# A helical minibinder against a YdhG-like protein

An arginine projects from a loop of the target, a YdhG-like domain-containing protein from Cellulomonas, beside strands rich in aromatic residues. A 78-residue minibinder meets this surface with two helices.

Target: MSIDEYVAALPADQAAVATALRSRIDAGLPDAEGRMWHGHPVWLRGDDPVAGFKAFPRWVTLLLWHGSEVTEATDALTASADGTRWSLKITAPDEVDESALDGWLTQLAR

Starting binder: GKLTKKEFEEEEDKIIEREFNRFLNLAAPVLAKNKRLVAEFGGRAKELKAEADRTIDALKKEFQRRVAAGIAALAAAN

Co-folded model of the target and the binder:
Amino acid sequence: MSIDEYVAALPADQAAVATALRSRIDAGLPDAEGRMWHGHPVWLRGDDPVAGFKAFPRWVTLLLWHGSEVTEATDALTASADGTRWSLKITAPDEVDESALDGWLTQLAR
Amino acid sequence: GKLTKKEFEEEEDKIIEREFNRFLNLAAPVLAKNKRLVAEFGGRAKELKAEADRTIDALKKEFQRRVAAGIAALAAAN
Repeated sequence: MSIDEYVAALPADQAAVATALRSRIDAGLPDAEGRMWHGHPVWLRGDDPVAGFKAFPRWVTLLLWHGSEVTEATDALTASADGTRWSLKITAPDEVDESALDGWLTQLAR
Repeated sequence: GKLTKKEFEEEEDKIIEREFNRFLNLAAPVLAKNKRLVAEFGGRAKELKAEADRTIDALKKEFQRRVAAGIAALAAAN
């Protein structure tokens, strides 16, 4: 299954969120390869996951594996136990803050 | 009282989110160990990646089973 096929199979709201996330991650992580990885889209540098997303029944979760490298965060971000991976729950396309996302991706691209 | 449809879905979403976060936290050290081993031993990278992939897939299946059990328990209590 490709990322295209994954997104095409989503309900409309999740597909719109996924499309926006994909567009920004592709642009913000030019050195990462986007592929299906353990059942959902992930952008990796080699074997090192950097960013990705997973669709659930009523939302899409944005995943940032190097979240500790980001100096700016929103209240909605959830950190992993070790503080390095962050996640963001997005329930509708208008919840995608493209300016914040672009900023996070710029920091992760370094 | 019984949960409304919206409230039931909200509880389902909490279970799914909790279990996905649990899966991600369990997978993290597997990925970190594999990255260290590949850096140290180089030439066995394909086998080390395959082993890590099998472990991650097993953890993913456990995540799916735990979500199903949680939702079934929620439904039985409702």

All structures and outcomes here come from computation, and none has been measured. Each variant is made from and compared with the template, the best design so far.

## The arginine loops and their surroundings

What follows from D13E+L31D, both in binder helix 1?

Result: Predicted binding is reduced. In the template, Asp13 forms a salt bridge with target Arg58 and lies against target Trp59, while Leu31 covers target Trp37. The variant cannot be placed reliably, so its contacts are unknown. A longer acid at 13 or a charge at 31 could be responsible.

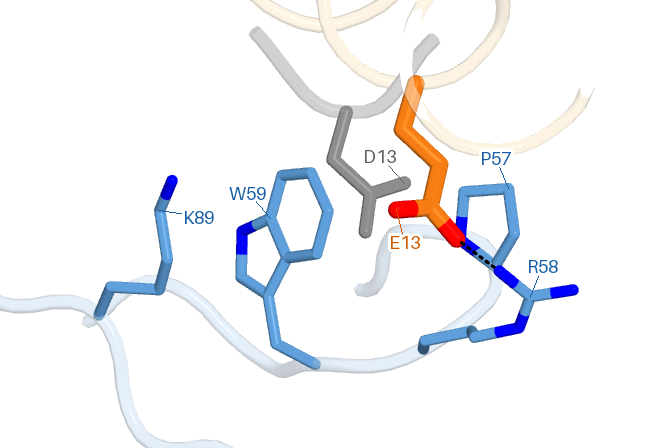
D13E beside target Arg58 and Trp59, with the old side chain gray, the new one orange and target residues blue. Only one of the repeated predictions is pictured each time, with dashes for its possible hydrogen bonds; the description keeps to bonds found in a majority of the models.

How does the binder fare with N25I+I56T, a change in each helix?

Result: The pair is predicted to weaken binding, and no dependable pose emerges. Isoleucine cannot reproduce the hydrogen bond from binder Asn25 to target Arg85, and threonine offers target His38 less nonpolar surface than Ile56 does. Either may matter.

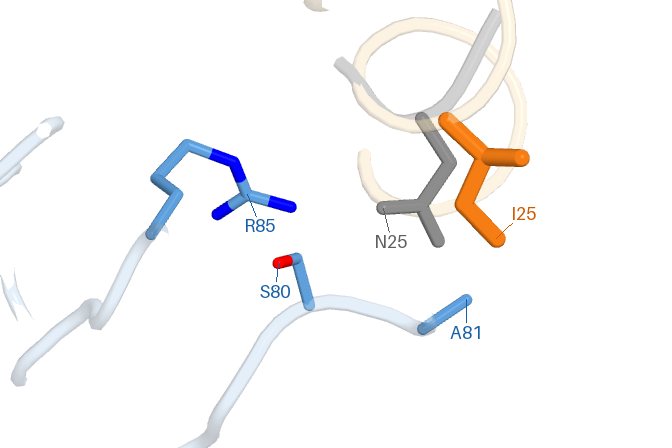
N25I, overlaid on the template's pose, near target Ser80, Ala81 and Arg85.

What does A58S+K61G do in binder helix 2?

Result: Predicted binding is essentially unchanged, and the template stays. Neither position holds a steady contact with the target before or after, which probably explains the tolerance. Elsewhere, the backbone of binder Leu24 gains a hydrogen bond to target Arg85.

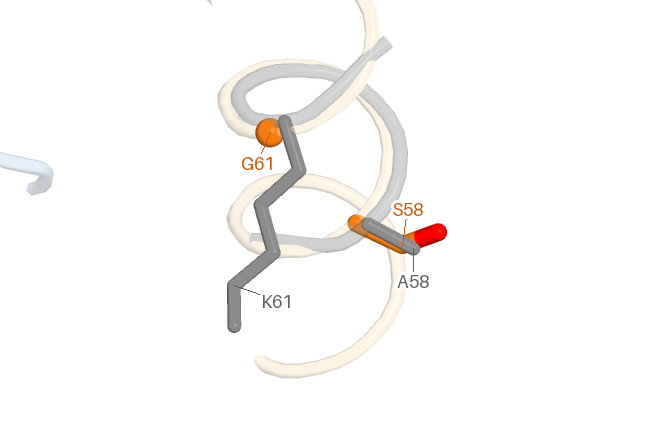
A58S+K61G, with no target residue near enough to draw.

## The aromatic strands and the histidine loop

What is the effect of E9A+F20L in helix 1?

Result: The modelled interface deteriorates sharply, leaving the binder's placement uncertain. Template Glu9 rests against target Arg58, and Phe20 against target Lys54, Phe56 and Leu63. Leucine may fill that patch less well than a broad ring, though losing Glu9 could contribute.

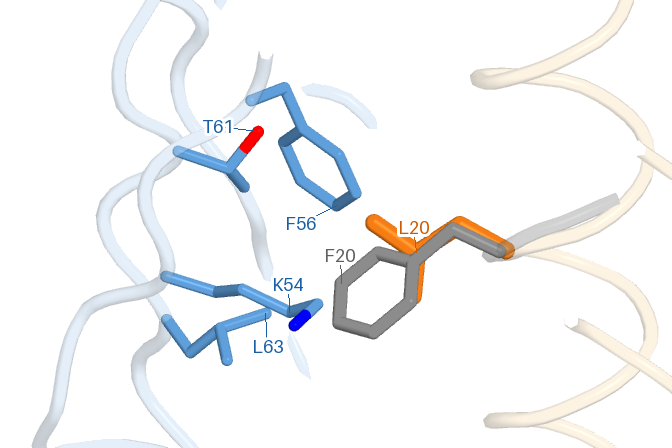
F20L, overlaid on the template's pose, with target Lys54, Phe56 and Leu63.

What happens when two helix 2 aspartates are replaced in D53E+D57S?

Result: Predicted binding stays about level, and neither change is kept. Binder Asp53 leans on target His38, whereas Glu53 hydrogen-bonds to target Trp37 and His38. Binder Ser57 only grazes that histidine, giving up the hydrogen bond of Asp57. Gain and loss may cancel.

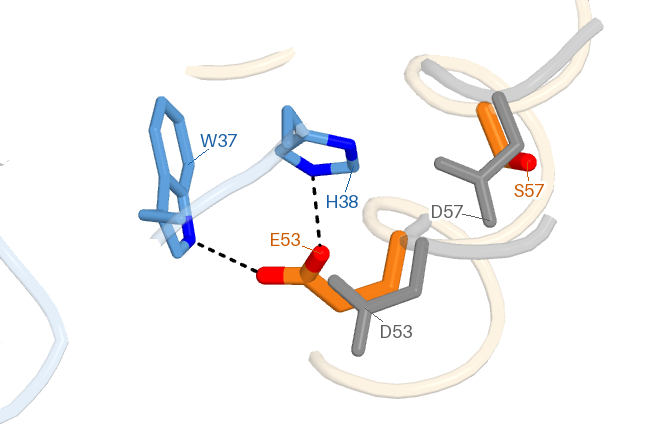
D53E+D57S beside target Trp37 and His38.

How does D13N+L31M in helix 1 compare with the template?

Result: It is predicted to impair binding severely, and its pose is unresolved. Asparagine lacks the charge for a salt bridge with target Arg58, while methionine is a more flexible partner than leucine for target Trp37. The two effects cannot be separated.

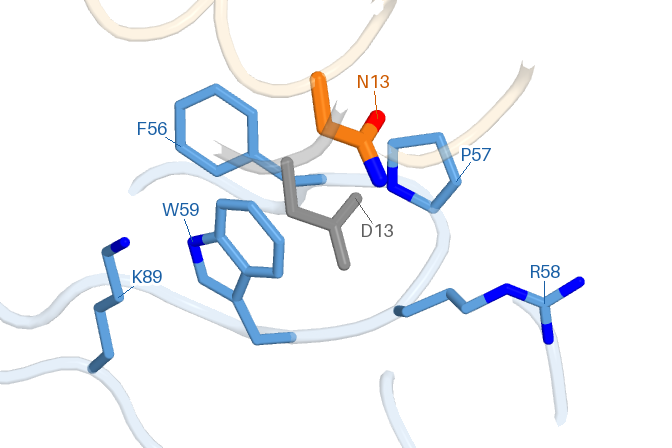
D13N near target Arg58, Trp59 and Lys89.

What comes of N25Q in helix 1 with K49H in helix 2?

Result: Predicted binding is reduced. Template Asn25 hydrogen-bonds to target Arg85, and Lys49 lies against target Asp47. Glutamine's extra length or histidine's weaker basicity might be unfavorable, but there is no trustworthy pose to check.

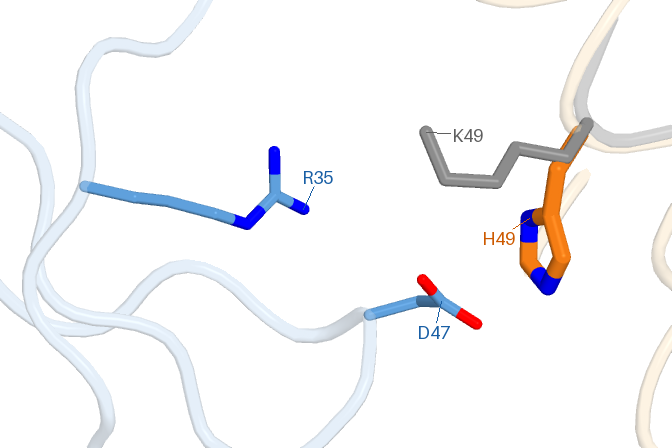
K49H with target Arg35 and Asp47.

What do the larger side chains of A27Q+K60Y do, one on each helix?

Result: Predicted binding is greatly improved, and this variant becomes the template. Where Ala27 has no lasting contact, binder Gln27 lies against target Trp37 and hydrogen-bonds to target Trp65. Binder Lys60 bonds to the backbone of target His38, whereas Tyr60 covers target His38, Gly39 and Lys54 and hydrogen-bonds to that lysine.

Binder Leu31 also gains contact with target Pro49, and binder Ile56 with target Trp37, while binder Asp53 and Asp57 loosen their hold on target His38. Both new residues combine packing with hydrogen bonding, so either or both may supply the benefit.

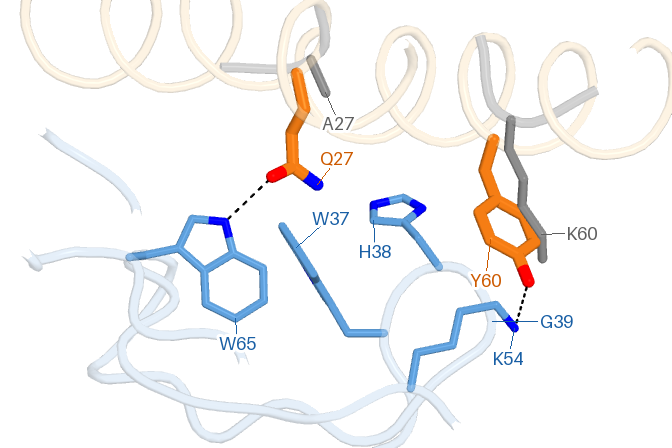
A27Q+K60Y among target Trp37, His38, Gly39, Lys54 and Trp65.

## Around the tryptophans

With Gln27 and Tyr60 in the binder, what does E17V+I56Q do?

Result: The modelled interface deteriorates markedly. In helix 1, Val17 still touches target Trp59 but loses the salt bridge of Glu17 to target Lys89. In helix 2, Gln56 stays against target Trp37 and His38, where an amide may suit the rings less than isoleucine does. Binder Ile16 also parts from target Trp59, and new hydrogen bonds elsewhere apparently do not compensate.

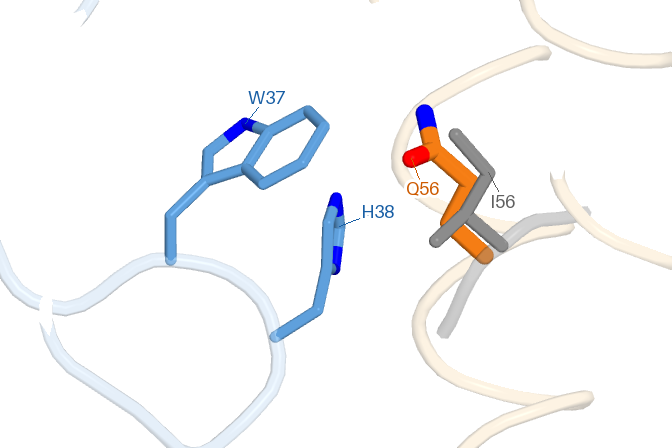
I56Q beside target Trp37 and His38.

How does helix 1 respond to D13Y+Q27I?

Result: Predicted binding falls steeply. Binder Tyr13 meets target Pro57 in place of Arg58 and Trp59, and binder Glu9 and Glu12 lose their contacts with that arginine too. Ile27 retains target Trp37 but cannot hydrogen-bond to target Trp65. New packing elsewhere seems a poor exchange for these polar contacts.

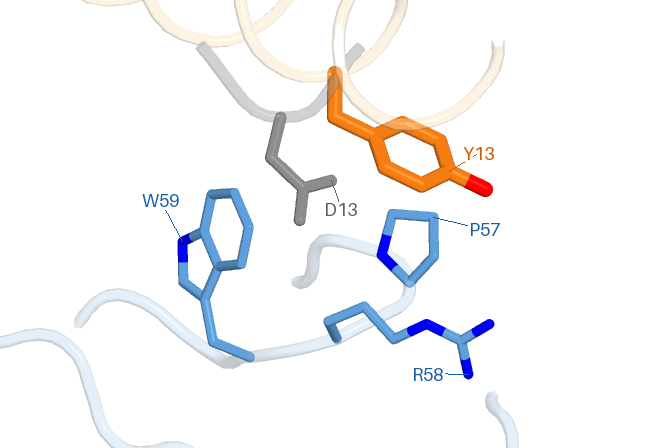
D13Y with target Pro57, Arg58 and Trp59.

What about D13E+L31Y on the same helix?

Result: This is predicted to weaken binding greatly, with no reliable placement. Glutamate keeps the charge of binder Asp13 but may overreach target Arg58. Tyrosine may be too bulky where binder Leu31 fits against target Trp37 and Pro49.

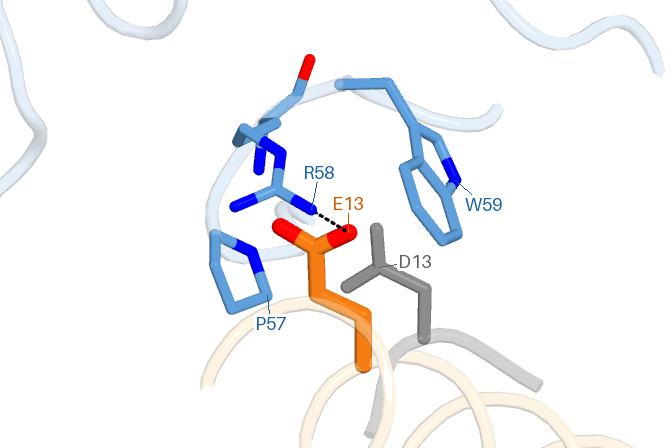
D13E near target Pro57, Arg58 and Trp59.

What follows when E17Q+D53A removes an acid from each helix?

Result: The modelled interface improves, and both changes enter the template. Binder Gln17 stays on target Trp59 and replaces the salt bridge to target Lys89 with a hydrogen bond, which valine cannot do. Binder Asp53 only brushes target Trp37 and His38, and Ala53 only the latter. These contacts do not clearly explain the gain.

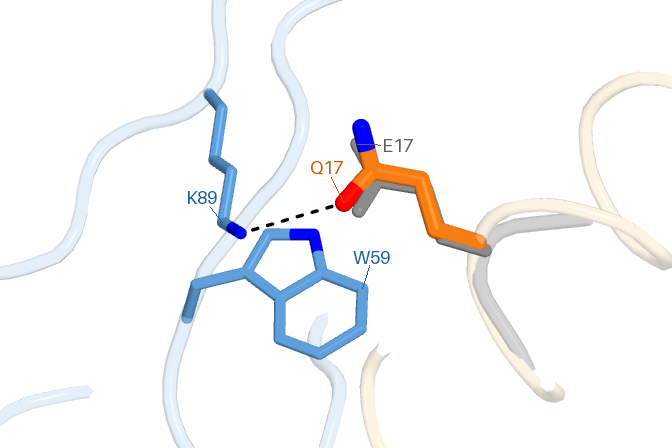
E17Q beside target Trp59 and Lys89.

## The nonpolar patch and the acidic loop

How does F20R+L24Y in helix 1 perform?

Result: Predicted binding is strongly reduced, and the pose is indeterminate. Template Phe20 and Leu24 share target Leu63, with Leu24 also meeting target Arg85. An arginine at 20 would plausibly bring unwelcome charge near target Lys54, and tyrosine may crowd the space at 24.

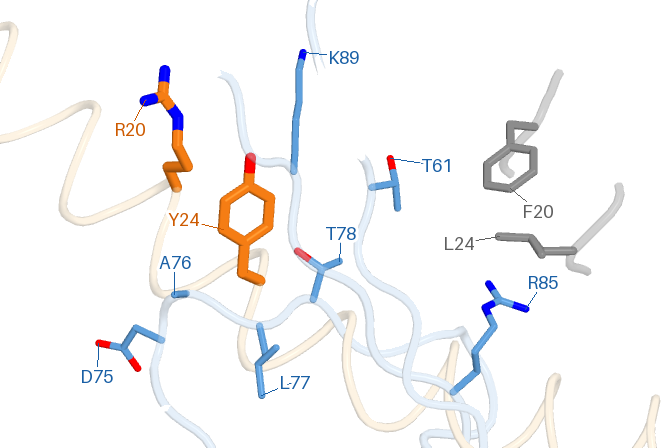
F20R+L24Y, overlaid on the template's pose, with target Thr61, Arg85 and Lys89.

What do the branched side chains of F20I+A53V do?

Result: They are predicted to impair binding substantially. Binder Ile20 keeps target Phe56 but loses target Lys54 and Leu63, while Val53 gives up a faint contact with target His38. Binder Leu24 and Asn25 lose their hydrogen bonds to target Arg85, although other contacts appear. Every replacement of Phe20 accompanies a large predicted loss, suggesting that its ring matters, though none is tested alone.

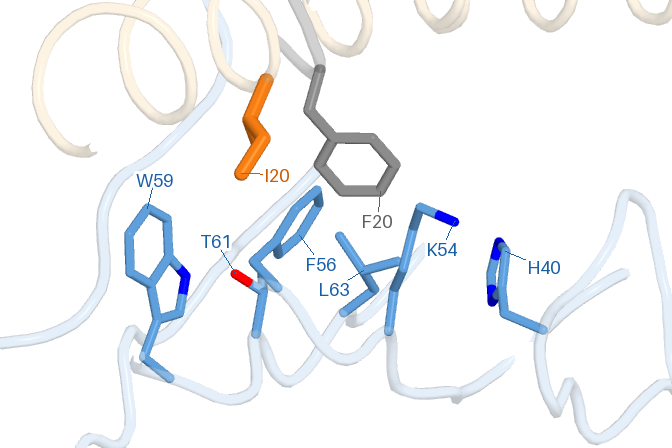
F20I among target Lys54, Phe56 and Leu63.

What is the effect of F23Y+A52K, a change in each helix?

Result: The pair is predicted to strengthen binding and is carried forward. Neither original residue contacts the target steadily. Binder Tyr23 just grazes target His38, while Lys52 hydrogen-bonds to the backbone of target Asp47 and takes over the salt bridge to it from binder Lys49. The lysine seems the likelier contributor, but it is not isolated.

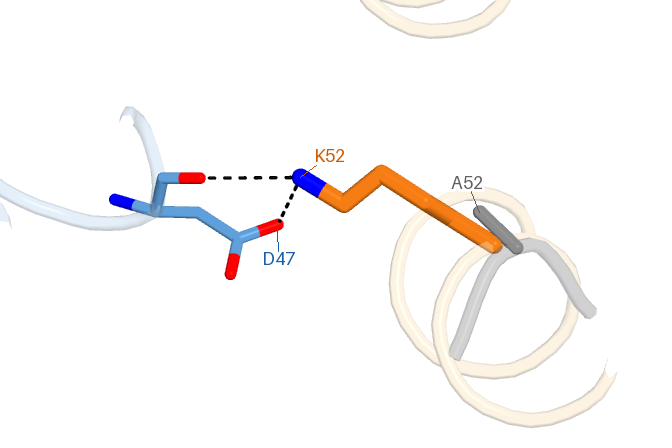
A52K beside target Asp47.

How does A53D+I71F in helix 2 fare?

Result: Predicted binding is about the same, so the template is retained. Unlike Ala53, binder Asp53 puts a like charge near target Asp47, and binder Lys52 loses its hydrogen bond to that residue's backbone, at little apparent cost. Position 71 has no steady target contact with either side chain.

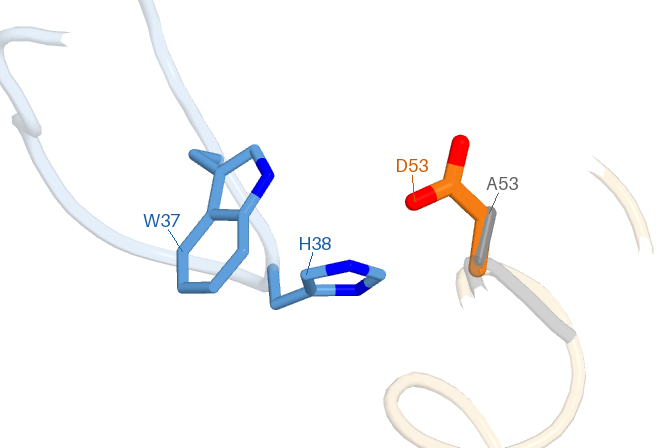
A53D near target Trp37 and His38.

## The whole interface

The best design carries E17Q+F23Y+A27Q+A52K+D53A+K60Y, and its predicted binding is greatly improved over the start, with a confidently modelled interface.

Final binder: GKLTKKEFEEEEDKIIQREFNRYLNLQAPVLAKNKRLVAEFGGRAKELKAEKARTIDALYKEFQRRVAAGIAALAAAN

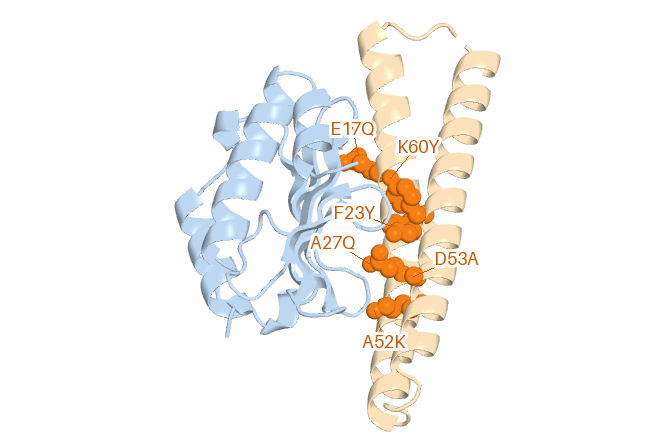
The final complex, with the target pale blue, the binder pale orange and side chains that differ from the start as orange spheres.

On binder helix 1, the predictions favor acids at 9, 12 and 13 around target Arg58, with aspartate at 13. Binder Ile16, Phe20 and Leu24 supply nonpolar cover across target Phe56, Trp59 and Leu63. Amides at 17, 25 and 27 hydrogen-bond to target Lys89, Arg85 and Trp65 respectively, and leucine at 31 suits target Trp37 and Pro49.

On helix 2, they favor lysine at 52 for target Asp47, isoleucine at 56 against target Trp37 and His38, and tyrosine at 60 spanning target His38 and Lys54. Binder positions 53, 57, 58, 61 and 71 appear more tolerant.

Because the changes come in pairs, these preferences remain inferences. The predictions argue against replacing binder Asp13, Phe20, Asn25 or Leu31, making position 56 polar, or removing the hydrogen-bonding groups at 17 and 27.